Side-chain swaps in a nanobody against a YhbY family RNA-binding protein

The target is a YhbY family RNA-binding protein from Tissierellia bacterium, possibly a single domain of it: MISGKDRSYLKGLAHNLQPLLHIGKNGLSESFYAEADKILDDHELVKFAILDAADLKAKPTANQVAEALEAEFIQAVGKKFVLYRRSRTLSAADRIRLP

The starting nanobody, numbered sequentially along the chain rather than by an antibody scheme: QVQLQESGGGLVQAGGSLRLSCAASGTISRFKLMGWYRQAPGKERELVAGIFRGGATIYADSVKSRFTISRDNAKNTVYLQMNSLKPEDTAVYYCAARVSLRDEFDYWGQGTQVTVSS

In silico complex, binder last:
Amino acid sequence: MISGKDRSYLKGLAHNLQPLLHIGKNGLSESFYAEADKILDDHELVKFAILDAADLKAKPTANQVAEALEAEFIQAVGKKFVLYRRSRTLSAADRIRLP
Amino acid sequence: QVQLQESGGGLVQAGGSLRLSCAASGTISRFKLMGWYRQAPGKERELVAGIFRGGATIYADSVKSRFTISRDNAKNTVYLQMNSLKPEDTAVYYCAARVSLRDEFDYWGQGTQVTVSS
């Protein structure tokens, strides 16, 4: 539901992010989705890293996770991807302000 | 209040197939995740398959290539197609639905027995 302008803005913000979640050998487990859901509420713009042991490709994985968590796909580069979802738990002052 | 009713369980020989149905008494679009759990005697209840509201799916490794979950929103029903059944698939299968990915499941069916004989 975000515009192309909003997506470009978020890609710029994502440049300096460090991964907050790693996907390992257990892959896209129920516990991964619960943790990712919480972190998206806490941070809105989140970078994920796929470890080699997971044997997963970044873009297909990003699309699957975005669909499950009802988040926006922002980018996938190498073994990392970025999702955005507006938080329902953060105050308006703490949310990312979109242009 | 939503009620979940499973059907389609039974006795089947190894290598056979069964199709489980879970009919909900109300609209299922409010649930972020619906799915199937199973519990064999002496074991903990485990996830078998789930389907997210947006269509993404999740499977236990032990069933990944043999089971398929699907949903019909118009009928408020979730299905589990179980192929190439093995004796270790023997369990009570429960349908479940949840509004939040981080809370307990809100609704559970009463369960349907699946027995796979050698």

All structures here are computer models, and every effect on binding is predicted from them rather than measured.

1. Problem: Is Thr57Ala, in the nanobody's CDR2, a predicted improvement or regression over the starting design, our first incumbent? Solution: A regression. Thr57 makes a backbone hydrogen bond to the target's Gln64, whereas alanine hardly reaches that residue. Alanine has the same backbone groups, so threonine's side chain may help position them. Elsewhere, the binder's Ile58 loses contact with target Ser29, and its Lys32 gains a salt bridge to target Asp37 while approaching the like-charged Arg85.

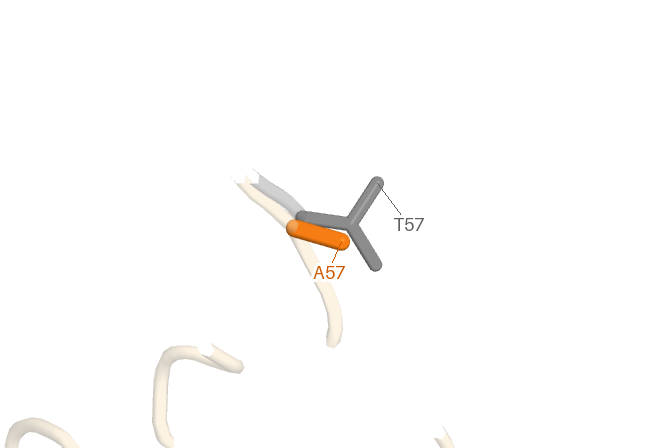
Thr57Ala, with no target residue near enough to draw; close-ups show the old side chain in gray, the new in orange and target residues in blue. Each close-up shows one of several predicted models, with close polar atoms joined by dashes; some don't hold up in repeat predictions, and the text doesn't count them.

2. Problem: Should Arg53Lys, in CDR2, go into affinity maturation? Solution: No; it is predicted to undermine binding. Arg53 forms a salt bridge with Glu70 in a target loop, which lysine only grazes. The binder's Lys32 picks up a bridge to Glu70, apparently without making up the loss. Charge alone seems insufficient: arginine's longer reach and broad guanidinium group probably matter too.

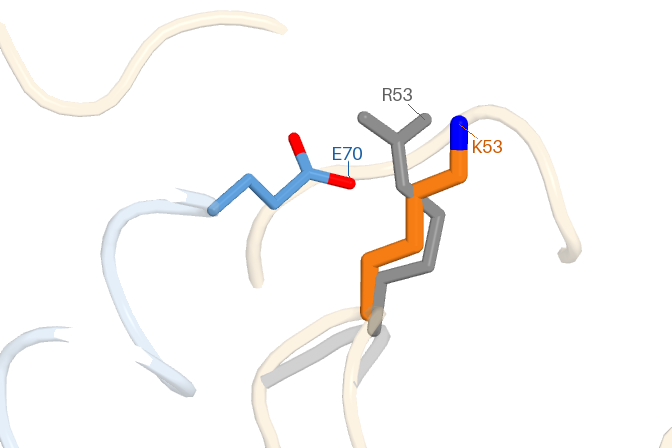
Arg53Lys beside the target's Glu70.

3. Problem: Is the CDR3 mutant Arg102Ile expected to be a stronger binder? Solution: No, a far weaker one. Arg102 lies against Ala34, Asp37 and Lys38 on a target helix and forms salt bridges with Asp37 and Asp41. With isoleucine, the model finds no reliable binding arrangement. A short, branched hydrocarbon cannot pair with either acid, which likely costs the binder an anchor.

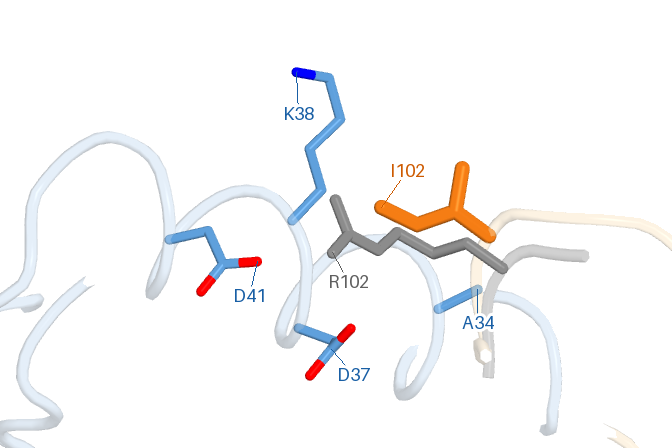
Arg102Ile with the target's Ala34, Asp37, Lys38 and Asp41.

4. Problem: Does Lys32Arg, in CDR1, improve or worsen predicted binding relative to the incumbent? Solution: It improves it, and this mutant becomes the incumbent. Lys32 has no consistent contact with the target, while arginine forms a salt bridge with Asp37. It also comes near the target's positively charged Arg85, but the attraction to the acid appears to outweigh that repulsion.

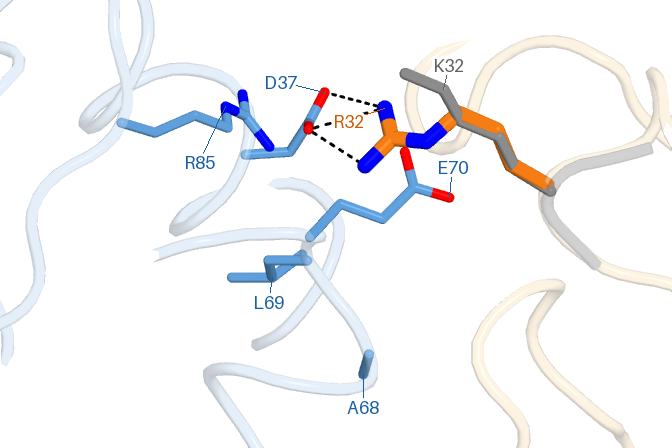
Lys32Arg with the target's Asp37, Ala68, Leu69, Glu70 and Arg85.

5. Problem: Does Phe52His, in CDR2, belong in the maturation round? Solution: No; modelled binding suffers badly. Phe52 rests on the target's helical residues Tyr33 and Ala68, and the histidine mutant cannot be placed on the target with confidence. Histidine keeps a ring, but a smaller and more polar one, probably a poor match for this hydrophobic patch.

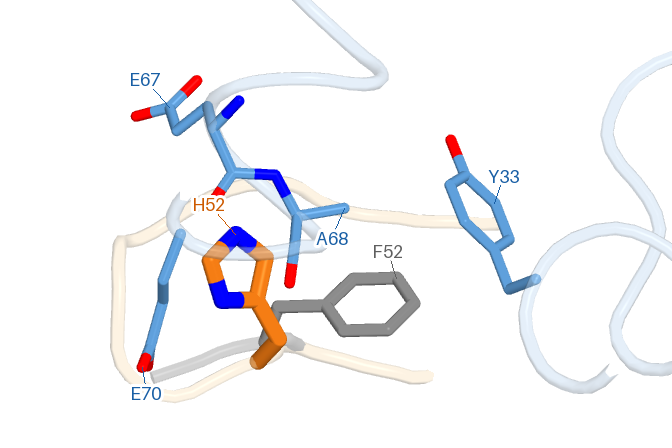
Phe52His, overlaid on the incumbent's pose, with the target's Tyr33, Glu67, Ala68 and Glu70.

6. Problem: Is the CDR3 mutant Arg102Ser predicted to bind more strongly? Solution: No, much more weakly. Serine keeps no steady hold on the target, giving up arginine's packing along the helix and its bridges to Asp37 and Asp41. Polarity evidently does not replace length and positive charge.

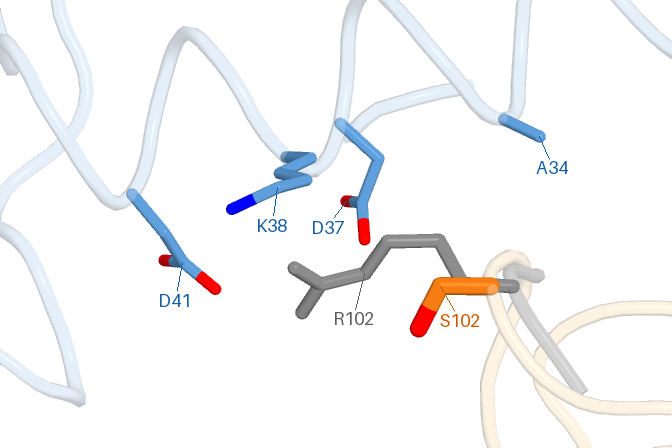
Arg102Ser with the target's Ala34, Asp37, Lys38 and Asp41.

7. Problem: In computed binding, is Arg102Glu, at the same CDR3 position, a step forward or back? Solution: A large step back. No dependable pose emerges. Glutamate would put a negative charge where arginine pairs with the target's Asp37 and Asp41. Repulsion is plausible, but the neutral swaps also fare badly, so losing arginine's contacts may be explanation enough.

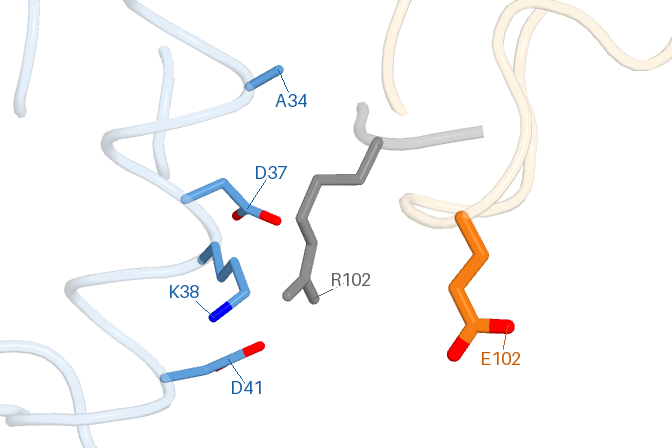
Arg102Glu, overlaid on the incumbent's pose, with the target's Ala34, Asp37, Lys38 and Asp41.

8. Problem: Should Leu101Phe, in CDR3, be taken into maturation? Solution: No; it is expected to harm binding severely. Leu101 packs against the target's Asp37, and with phenylalanine the modelled complex becomes uncertain. Both side chains are hydrophobic, so the larger, rigid ring may simply not fit. The single leucine contact does not by itself explain so large a loss.

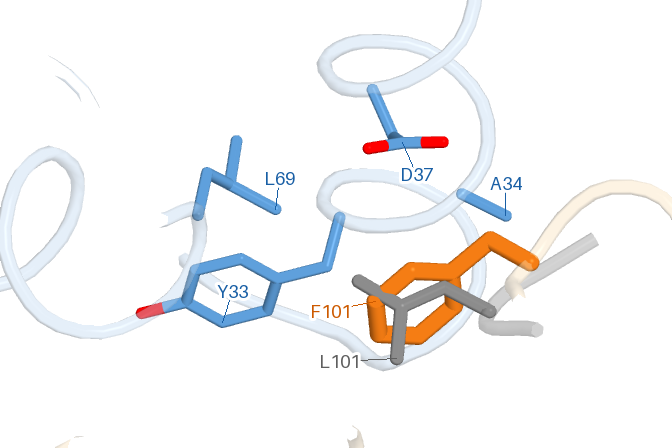
Leu101Phe with the target's Tyr33, Ala34, Asp37 and Leu69.

9. Problem: Is the CDR3 mutant Phe105Tyr a stronger binder in the prediction? Solution: Yes, stronger, and it is the new incumbent, carrying Lys32Arg with it. Phe105 only brushes the target's helical Glu30, whereas tyrosine hydrogen-bonds to it. The added hydroxyl offers the acid a donor while preserving the ring, which probably accounts for the gain.

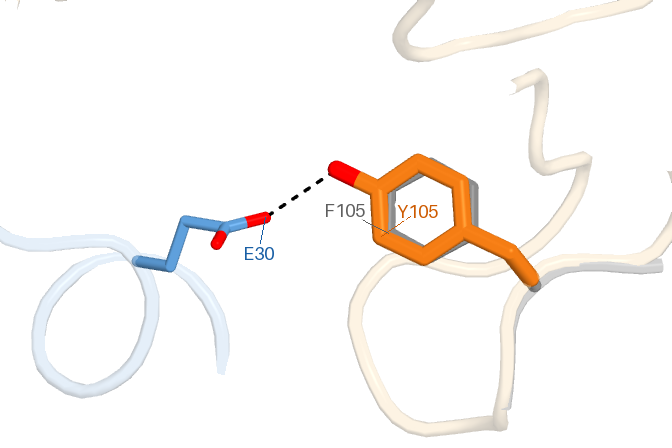
Phe105Tyr beside the target's Glu30.

10. Problem: Is Arg98Lys, in CDR3, a predicted improvement or regression? Solution: Neither; it performs on par, and the incumbent keeps Arg98. Both residues form a salt bridge with the target's Glu30. Around that acid, the binder's Tyr105 gains packing and its framework Leu47 loses it. Unlike position 53, this site seems content with either positive side chain.

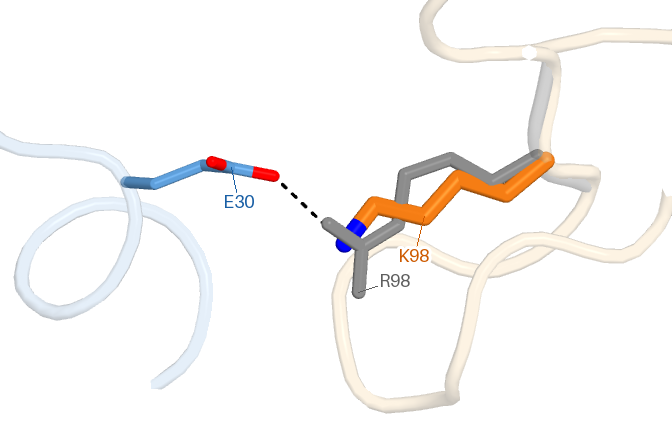
Arg98Lys beside the target's Glu30.

11. Problem: Should Asp103Ser, in CDR3, go into the maturation round? Solution: It is optional; predicted binding seems unaffected, and the incumbent stands. Neither aspartate nor serine makes lasting contact with the target. Removing a negative charge might seem helpful against an acidic surface, but this one is probably too far from it to matter.

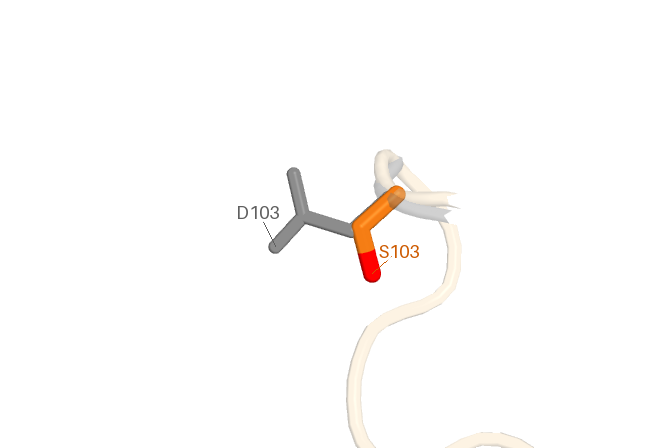
Asp103Ser, with no target residue near enough to draw.

12. Problem: Is the CDR2 mutant Phe52Gln expected to bind more tightly? Solution: No, far less tightly. The model reaches no trustworthy pose once a flexible, polar amide replaces the ring that sits on the target's Tyr33 and Ala68. Together with the histidine result, this suggests that the patch needs a broad nonpolar face.

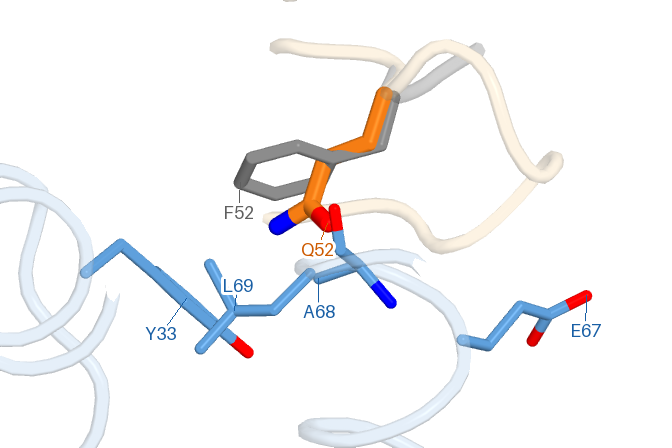
Phe52Gln, overlaid on the incumbent's pose, with the target's Tyr33, Glu67, Ala68 and Leu69.

13. Problem: Does Arg53Ser, in CDR2, advance or set back modelled binding? Solution: It sets it back a long way. Serine still hydrogen-bonds to the target's Glu70, but the salt bridge is gone. A small, neutral donor appears to be a poor substitute for arginine's charged pairing, even when it reaches the same partner.

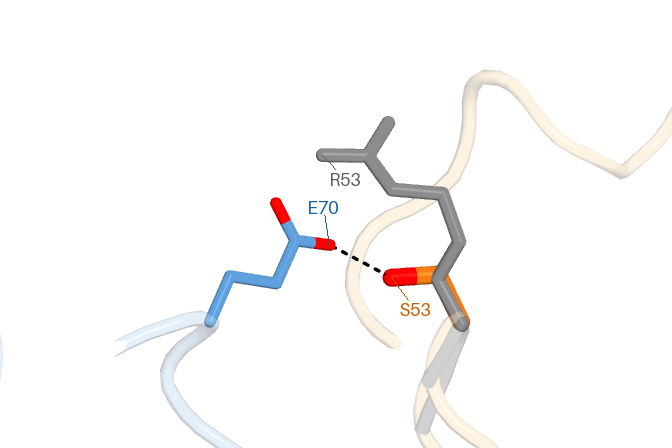
Arg53Ser beside the target's Glu70.

14. Problem: Is Leu101Glu, in CDR3, worth including in maturation? Solution: No; it is predicted to weaken binding greatly. The mutant has no convincing pose on the target. Glutamate would bring a negative charge to where leucine packs on the target's Asp37, inviting repulsion. Since phenylalanine also does poorly, the position seems to need leucine's shape as well as its nonpolar character.

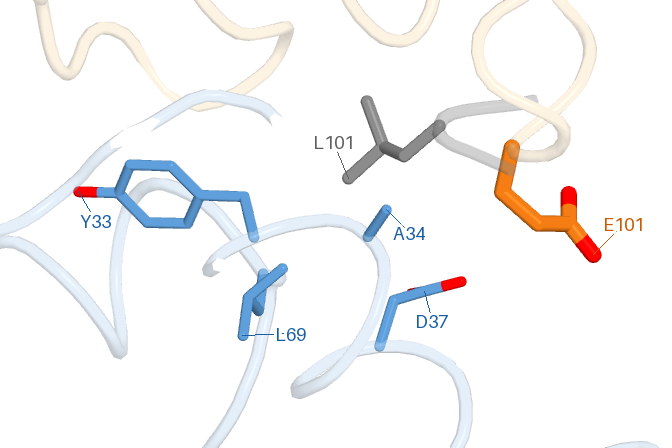
Leu101Glu, overlaid on the incumbent's pose, with the target's Tyr33, Ala34, Asp37 and Leu69.

15. Problem: Is the CDR2 mutant Arg53Gln computed to be a stronger binder? Solution: No, a much weaker one. Glutamine makes only marginal contact with the target's Glu70 in place of the salt bridge, and the binder's Ile58 loses its packing on target Glu30. Lysine costs less than serine or glutamine, suggesting that positive charge helps here and arginine's geometry helps further.

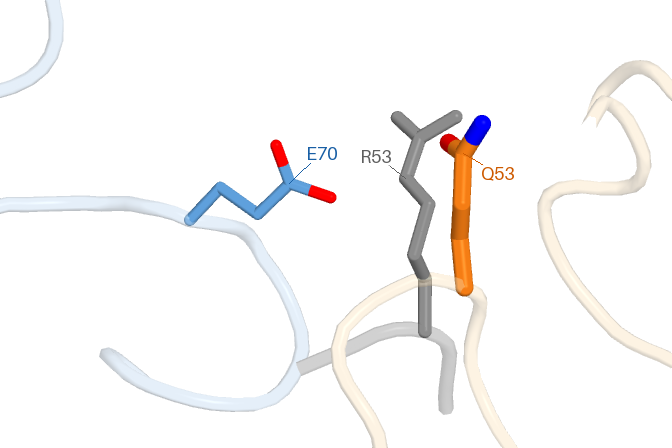
Arg53Gln beside the target's Glu70.

16. Problem: Against the incumbent, is Ile58Pro, in CDR2, a predicted gain or loss? Solution: A large loss. Ile58 packs across the target's Ser29, Glu30 and Tyr33, where a loop meets a helix, and the proline mutant yields no credible complex. Proline offers less reach, restricts the backbone and lacks an amide hydrogen, so it may both remove packing and distort this stretch of the nanobody.

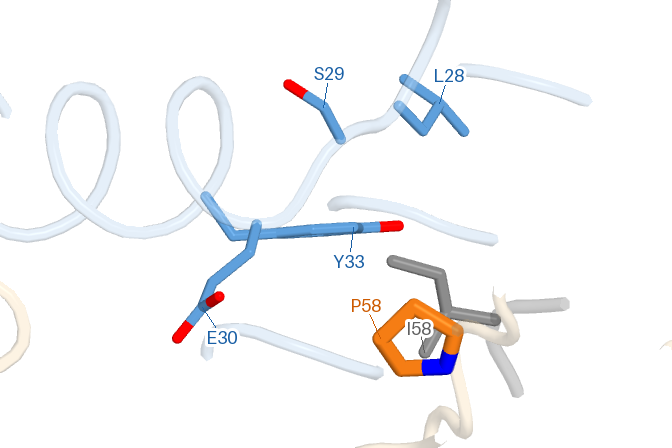
Ile58Pro with the target's Leu28, Ser29, Glu30 and Tyr33.

17. Problem: Should Gly54Arg, in CDR2, go into affinity maturation? Solution: Yes; it is predicted to boost binding, and this mutant becomes the incumbent. Glycine scarcely meets the target's Glu67, while arginine packs against both Glu67 and Glu70. The long side chain probably helps by covering unused surface. Its charge may also suit the two acids, although no salt bridge is modelled.

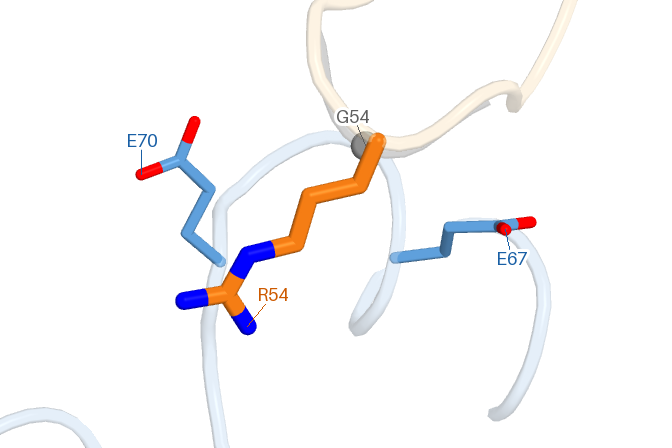
Gly54Arg with the target's Glu67 and Glu70.

The best design overall is Lys32Arg/Gly54Arg/Phe105Tyr, which has a confidently modelled interface and is predicted to bind far better than the start: QVQLQESGGGLVQAGGSLRLSCAASGTISRFRLMGWYRQAPGKERELVAGIFRRGATIYADSVKSRFTISRDNAKNTVYLQMNSLKPEDTAVYYCAARVSLRDEYDYWGQGTQVTVSS

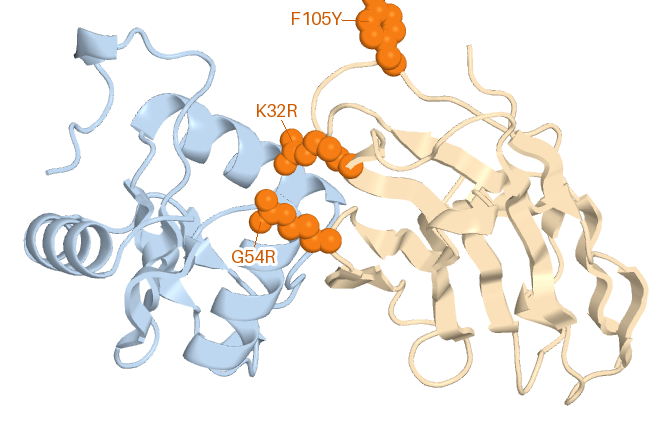
The whole final complex, with the target in pale blue, the binder in pale orange and the side chains that differ from the start as orange spheres.

Against this target, the predictions favor positive side chains that reach its acids. The binder's Arg102 pairs with target Asp37 and Asp41, and its Arg53 with Glu70; every swap tried at either position lowers predicted binding. Arginine is also preferred at binder position 32, bridging to Asp37, and at 54, lying against Glu67 and Glu70. At position 98, arginine and lysine serve target Glu30 about equally, alongside the framework's Tyr37 and Leu47. Tyrosine is favored over phenylalanine at 105, though its hydrogen bond to Glu30 is not among the final model's steady contacts.

The predictions also favor keeping the binder's closely fitted nonpolar residues: Phe52 on target Tyr33 and Ala68, Ile58 across Ser29, Glu30 and Tyr33, and Leu101 on Asp37. Thr57 is preferred to alanine beside target Gln64, while position 103 tolerates serine. What they disfavor is a neutral residue at 53 or 102, an acid at 101 or 102, a polar residue at 52, a bulky ring at 101 and proline at 58.